# Fitting a helical minibinder to an LPS-assembly lipoprotein

The binder covers two neighbouring patches on an LPS-assembly lipoprotein from Hyphomicrobiales. On one, a loop runs into a helix that displays a leucine and a histidine. On the other, a phenylalanine and a valine lie among positively charged arginines.

Target sequence: MALAVALAAAAMAGGCLQPLYAENTRSITGGSIKDTLKEVEIPEIKGLIGHYLRNELVFELDGGAEADRARRLKFNANISESIEVVTVDYANGRADSAILIATATWTLTETGSGTIVSKGTNVVRAPYERSSQRFATVRAARDAQIRAAKNLATLIRGQMAADLVAG

Starting binder, 88 residues: NHHHEELEEEIKEMLELFRELYEEMAEEAEEHDMSEEAREELEEYGEMLEIFEEDGTSEEEFEEFEDEFEKFADKYDKELEEKEKKKQ

Predicted complex (target, then binder):
Amino acid sequence: MALAVALAAAAMAGGCLQPLYAENTRSITGGSIKDTLKEVEIPEIKGLIGHYLRNELVFELDGGAEADRARRLKFNANISESIEVVTVDYANGRADSAILIATATWTLTETGSGTIVSKGTNVVRAPYERSSQRFATVRAARDAQIRAAKNLATLIRGQMAADLVAG
Amino acid sequence: NHHHEELEEEIKEMLELFRELYEEMAEEAEEHDMSEEAREELEEYGEMLEIFEEDGTSEEEFEEFEDEFEKFADKYDKELEEKEKKKQ
């Protein structure tokens, strides 16, 4: 019973806002927000987390539909990372977990004019576990970077969509 | 093309990470007096990193290097733990 309720709540929270927002709202370019987001060029973003963020944004904005469109908007971002180590209360006091904190500072500009049409700063946190075997920690930190990039992409797309509304 | 360029960028970022790991291990080797075998093997990985950084590498060659470096690092970390226990 509790599991079924939790699944239903998750499904409802995940789906209720997106369709109405994307299809009926007119963008500053005159078309739909969804069509306008496909016109965003996403250049290389420094760092491995920037690589993952770029890939997620390409997927979320363009959906892989039309790679060769003219790009009227250009995305730029800088990402900073920090690590917060959490000490676990065990006999030897070793830190067993960490939190990756990723901050993206970004702009969306109109290609010809250079006018900023959207901008923001987003912060995400992604926990991971540490190990005395350094590559286990490397793999866990990489997974955290990927999770952080996915969360950043979702937040950035949402703000872009809101800022692109005509009016 | 974009797919090829994205793979090259990821490999460059991974090489920077591996360079940092190598430098940490080299410092640990001196601080904890790691075995001659560990030092020699570590030096070989340092030489391979230099080659990849200067000449580039293929995706297949890099993946094989990554797998071997990970296996070495696991072995290295076990010795390091033993050396740290003896200091305490």

All structures and outcomes here are computed rather than measured, with each effect judged by comparing predicted interfaces.

Binder helix 1 runs from the first patch (target G47, L48 and H51) to the second (target R134, F135 and V138), where helix 3 joins it. Each step makes substitutions in the incumbent, the best design so far. Residues belong to the binder unless identified as the target's.

## Step 1

Problem: Does F18L/M25Q reduce the binder's predicted affinity?

Solution: Yes, sharply, so the starting design stays. On helix 1, F18 rests against target F135 and M25 against target R134. The variant has no reliably predicted placement. Losing aromatic and nonpolar packing is a plausible cause, but neither substitution can be singled out.

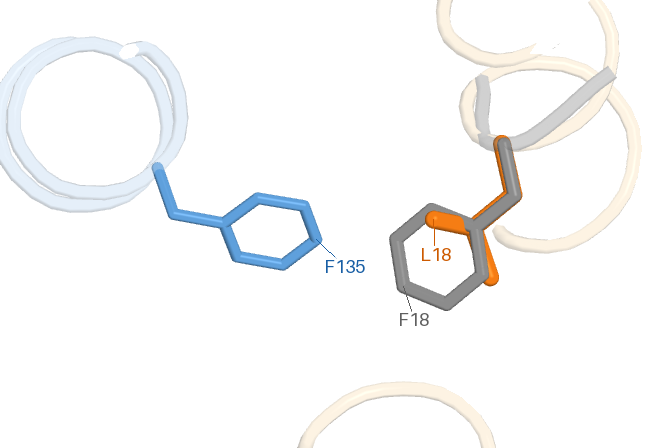
F18L is overlaid on the earlier pose near target F135, with the old side chain gray, the new one orange and the target blue. Dashes in these pictures mark polar contacts in a single prediction; a bond that most other predictions lack is treated as absent in the text.

## Step 2

Problem: Is E13L predicted to bind better than the incumbent, worse, or the same?

Solution: Better, and it becomes the incumbent. E13, on helix 1, touches target G47 and L48 and hydrogen-bonds to the glycine's backbone. Leucine gives up that bond but also reaches target H51, suggesting that this spot suits a sizeable hydrophobic side chain. E10 gains a hydrogen bond to target Y52 and a salt bridge to target R142, while E81 loses its bond to target S132.

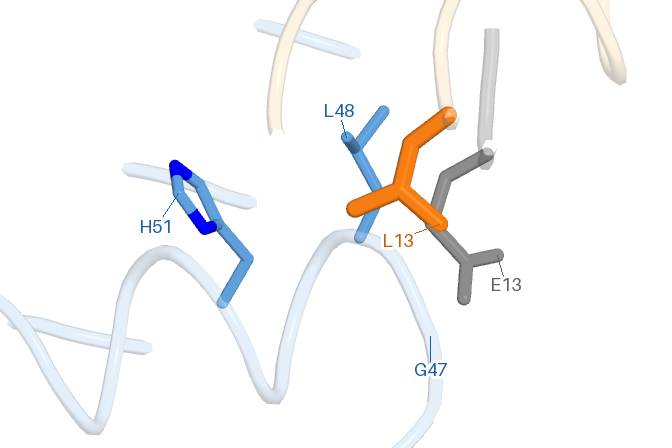
E13L is shown with target G47, L48 and H51.

## Step 3

Problem: Would you estimate that E9Q/Y76Q strengthens, weakens or preserves binding?

Solution: It weakens predicted binding and is dropped. On helix 1, Q9 still meets target H51 and removes a negative charge near target E44. On helix 3, Q76 loses the tyrosine's glancing contact with target R134. M25 also leaves that arginine, although packing is gained elsewhere. These mixed changes do not clearly explain the decline.

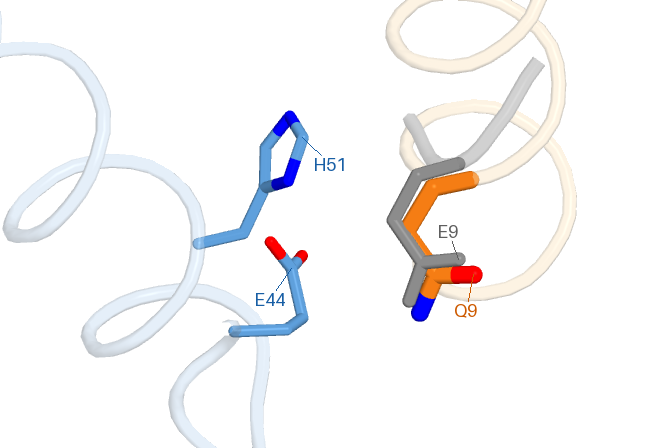
E9Q is shown with target E44 and H51.

## Step 4

Problem: Does E6N/K78D lower the computed affinity?

Solution: No, it raises it, and both substitutions carry forward. N6 settles against target H51, which E6 only grazed. On helix 3, K78 had no lasting partner, whereas D78 hydrogen-bonds to target Q133. D67 gains a salt bridge to target R139, though A73 leaves target F135. Acid may suit this arginine-rich region better than lysine, but either substitution could account for the gain.

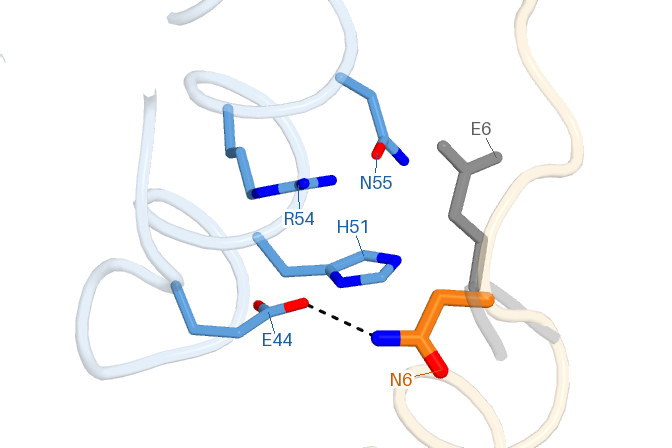
E6N is shown with target E44, H51, R54 and N55.

## Step 5

Problem: Is the modelled binding of F18T/Y76D better, worse or unchanged?

Solution: Far worse, so the incumbent stands. No dependable binding arrangement emerges. Threonine is probably too small to replace the F18 ring against target F135, although removing Y76 from beside target R134 may also matter.

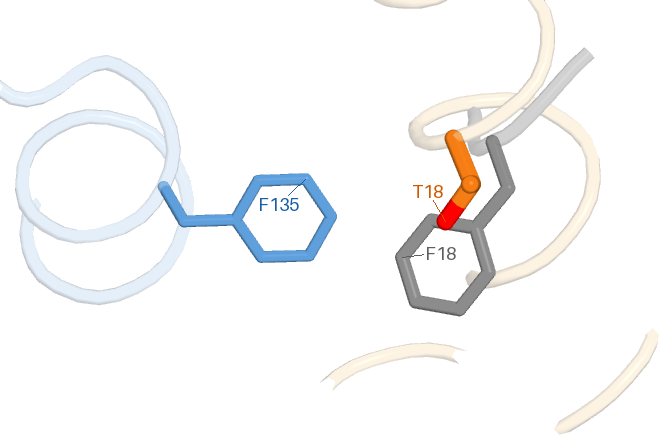
F18T is shown with target F135.

## Step 6

Problem: Should D77Y/E81Q strengthen, weaken or preserve binding?

Solution: It greatly weakens predicted binding and is discarded. On helix 3, D77 holds target R134 by both a salt bridge and a bond to its backbone, while E81 merely brushes target S132. The variant cannot be placed with confidence. A bulky, neutral tyrosine likely disrupts the aspartate's grip, though E81Q is not tested separately.

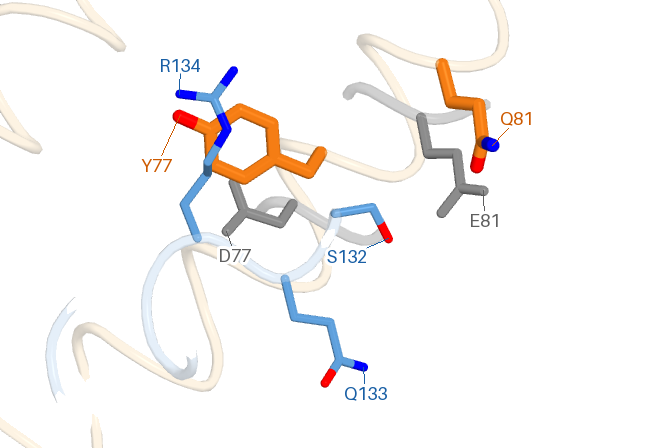
D77Y/E81Q is shown with target S132, Q133 and R134.

## Step 7

Problem: Does E9L/M14I reduce the expected affinity?

Solution: No, it increases it, giving a new incumbent. L9 lies against target E44 and H51, presumably relieving the repulsion between two glutamates. I14 keeps methionine's contacts with target L48 and R142, and A73 returns to target F135. The credit belongs to the two helix 1 substitutions as a pair.

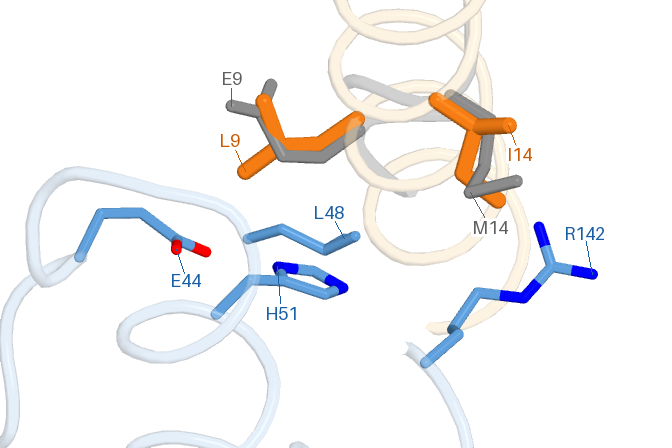
E9L/M14I is shown with target E44, L48, H51 and R142.

## Step 8

Problem: Is L13Y/F69Y better, worse or the same in predicted binding?

Solution: About the same, so it is not adopted. Y13 retains leucine's packing and adds hydrogen bonds to target E44 and the backbone of target G47. On helix 3, Y69 still meets target F135. The added bonds bring no evident net gain, perhaps because polar groups must shed water to form them.

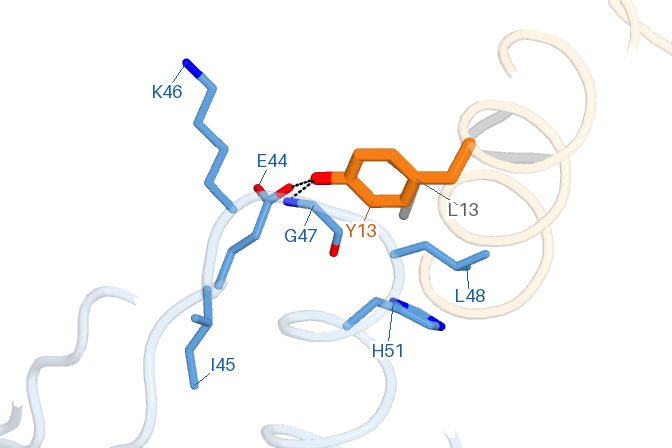
L13Y is shown with target E44, G47, L48 and H51.

## Step 9

Problem: By your estimate, does E70L/D77E strengthen, weaken or preserve binding?

Solution: It weakens it severely in the prediction, and the incumbent remains. On helix 3, L70 touches target V138 and R139 but forfeits the salt bridge to the latter. E77 still pairs with target R134 but loses the backbone bond. F18, L21 and M25 also lose contacts, suggesting that the pair disturbs the fit across this patch.

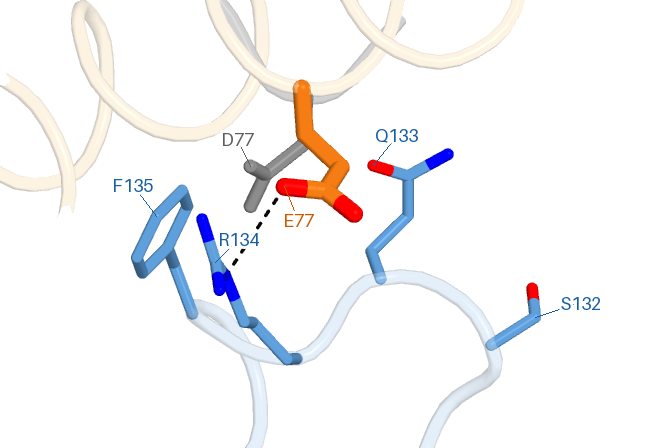
D77E is shown with target S132, Q133, R134 and F135.

## Step 10

Problem: Does L9I/L13Q reduce the modelled affinity?

Solution: Yes, and neither substitution is kept. I9 has the same partners as L9. Q13 bonds to the backbone of target L48 but loses target H51. This fits a preference for packing over polar bonding at position 13, though isoleucine's branched shape at 9 may contribute.

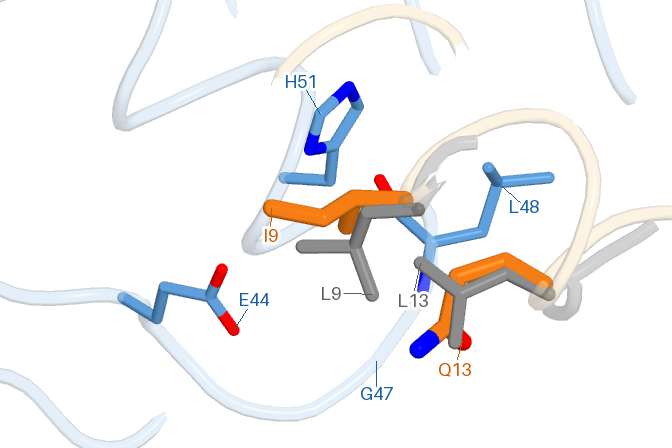
L9I/L13Q is shown with target E44, G47, L48 and H51.

## Step 11

Problem: Is D74N expected to bind better, worse or the same?

Solution: Essentially the same, and D74 stays. Both side chains rest against target Q133 from helix 3, so the charge appears dispensable here.

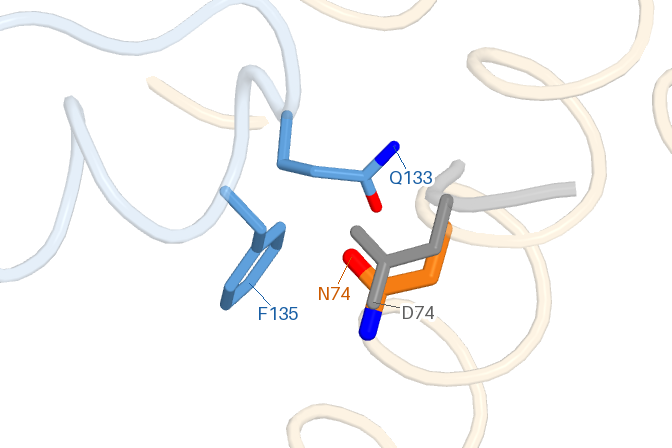
D74N is shown with target Q133 and F135.

## Step 12

Problem: Would L17Q strengthen, weaken or preserve binding?

Solution: It roughly preserves predicted binding, leaving the incumbent in place. L17, on helix 1, only skims target V138. Glutamine similarly grazes target L48, V138, R142 and Q145, so there is probably little packing to lose.

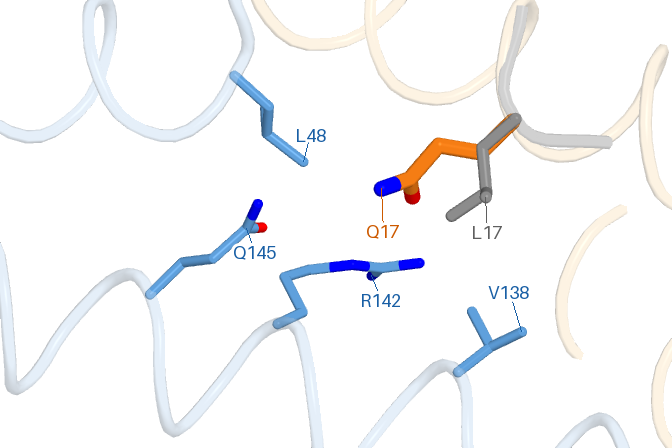
L17Q is shown with target L48, V138, R142 and Q145.

## Step 13

Problem: Does L13T/L17V lower the predicted affinity?

Solution: Yes, by a wide margin, and it is set aside. T13 keeps target L48 but loses target G47 and H51, while V17 sits more firmly on target V138. Reduced coverage at 13 is a likely cause. Both new residues are also beta-branched, which tends to destabilize helices.

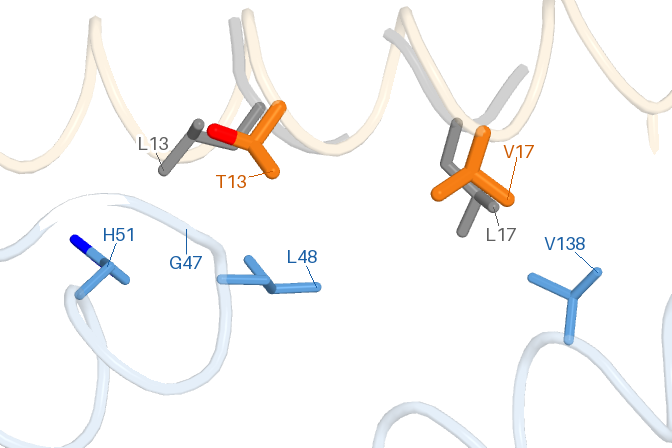
L13T/L17V is shown with target G47, L48, H51 and V138.

## Step 14

Problem: Is the computed binding of F69L/D77E better, worse or the same?

Solution: Much worse, so the incumbent holds. L69 still touches target F135. E77 again keeps the salt bridge to target R134 without the backbone bond, and L13, M25 and E66 lose contacts. Together with step 9, this suggests that aspartate's short reach matters, although D77E is never tested alone.

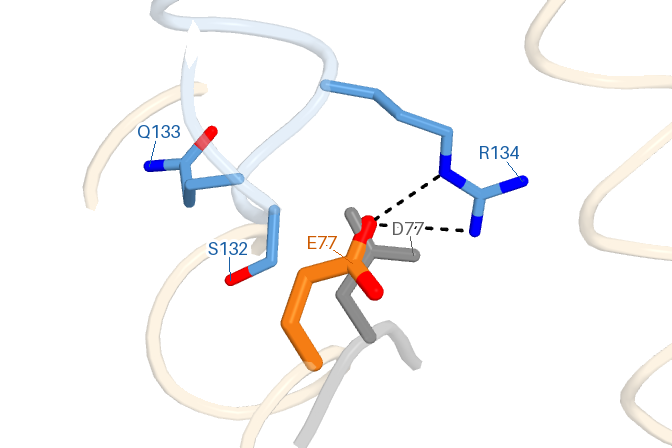
D77E is shown with target S132, Q133 and R134.

## Step 15

Problem: Do you expect N6D/F18I to strengthen, weaken or preserve binding?

Solution: It weakens modelled binding and is dropped. In the incumbent, the N6 side chain now hydrogen-bonds to target H51 and N55. D6 trades these bonds for a salt bridge to target R54 and brings a like charge near target E44. I18 still meets target F135, but L21, M25 and A73 lose packing. Either substitution could be responsible.

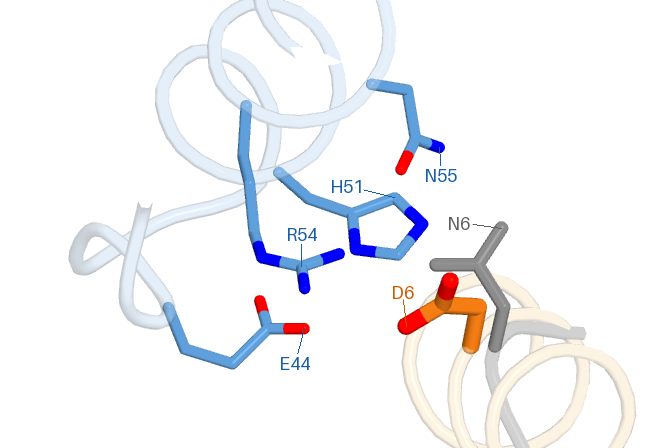
N6D is shown with target E44, H51, R54 and N55.

## Step 16

Problem: Does L21E/L80D reduce the computed affinity?

Solution: Yes, so both leucines stay. On helix 1, E21 reaches target R134 but puts a charge against nonpolar target F135 and V138, probably at a cost. On helix 3, D80 loses a faint contact with target R134. Binder E66 also parts from target F135 and R139.

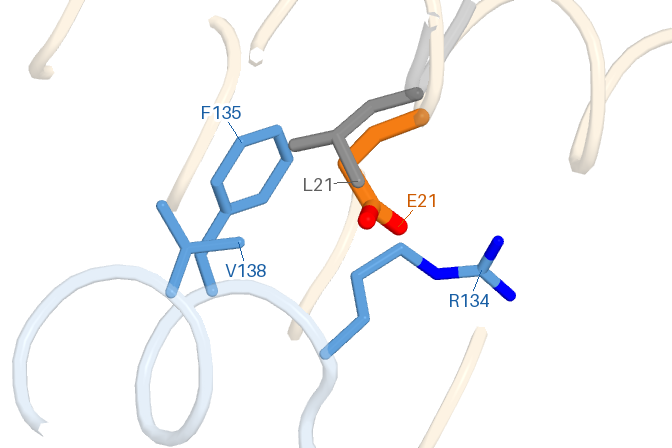
L21E is shown with target R134, F135 and V138.

## Step 17

Problem: Is M25P predicted to bind better, worse or the same?

Solution: Far worse, and M25 is retained. Methionine lies along target R134, whereas the variant has no trustworthy predicted placement. Proline lacks the backbone amide hydrogen that a helix needs, so it may distort helix 1 as well as remove that packing.

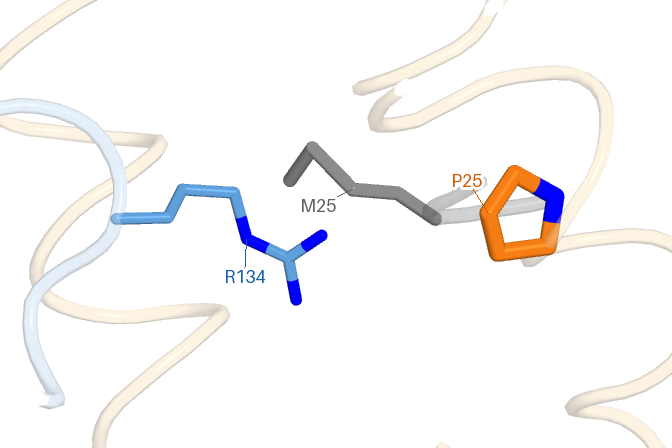
M25P is overlaid on the earlier pose near target R134.

## What this target wants

The best design carries E6N/E9L/E13L/M14I/K78D. Its interface is confidently modelled, and it is predicted to bind far better than the starting design.

Final binder: NHHHENLELEIKLILELFRELYEEMAEEAEEHDMSEEAREELEEYGEMLEIFEEDGTSEEEFEEFEDEFEKFADKYDDELEEKEKKKQ

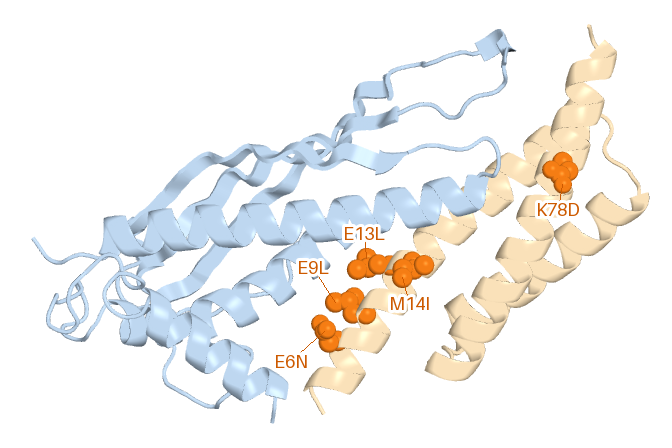
The final complex shows the target in pale blue, the binder in pale orange and the substituted side chains as orange spheres.

Around target L48 and H51, the predictions favor hydrophobic side chains at binder positions 9, 13 and 14, with 13 large enough to span target G47, L48 and H51. Beside them, N6 and E10 supply hydrogen bonds.

Around target F135, they favor a nonpolar cluster of F18, L21, F69 and A73, with M25 along target R134. Acids border this cluster: E24, E28 and D77 pair with target R134, E66, D67 and E70 pair with target R139, and D78 bonds to target Q133. Aspartate seems especially suited to 77, where it also reaches the target backbone. Positions 17 and 74 each tolerate a neutral amide.

The predictions argue against threonine or glutamine at 13, losing the ring at 18, charge at 21, proline at 25 and larger side chains at 77. Most of these lessons come from paired substitutions, so they remain inferences about the individual positions.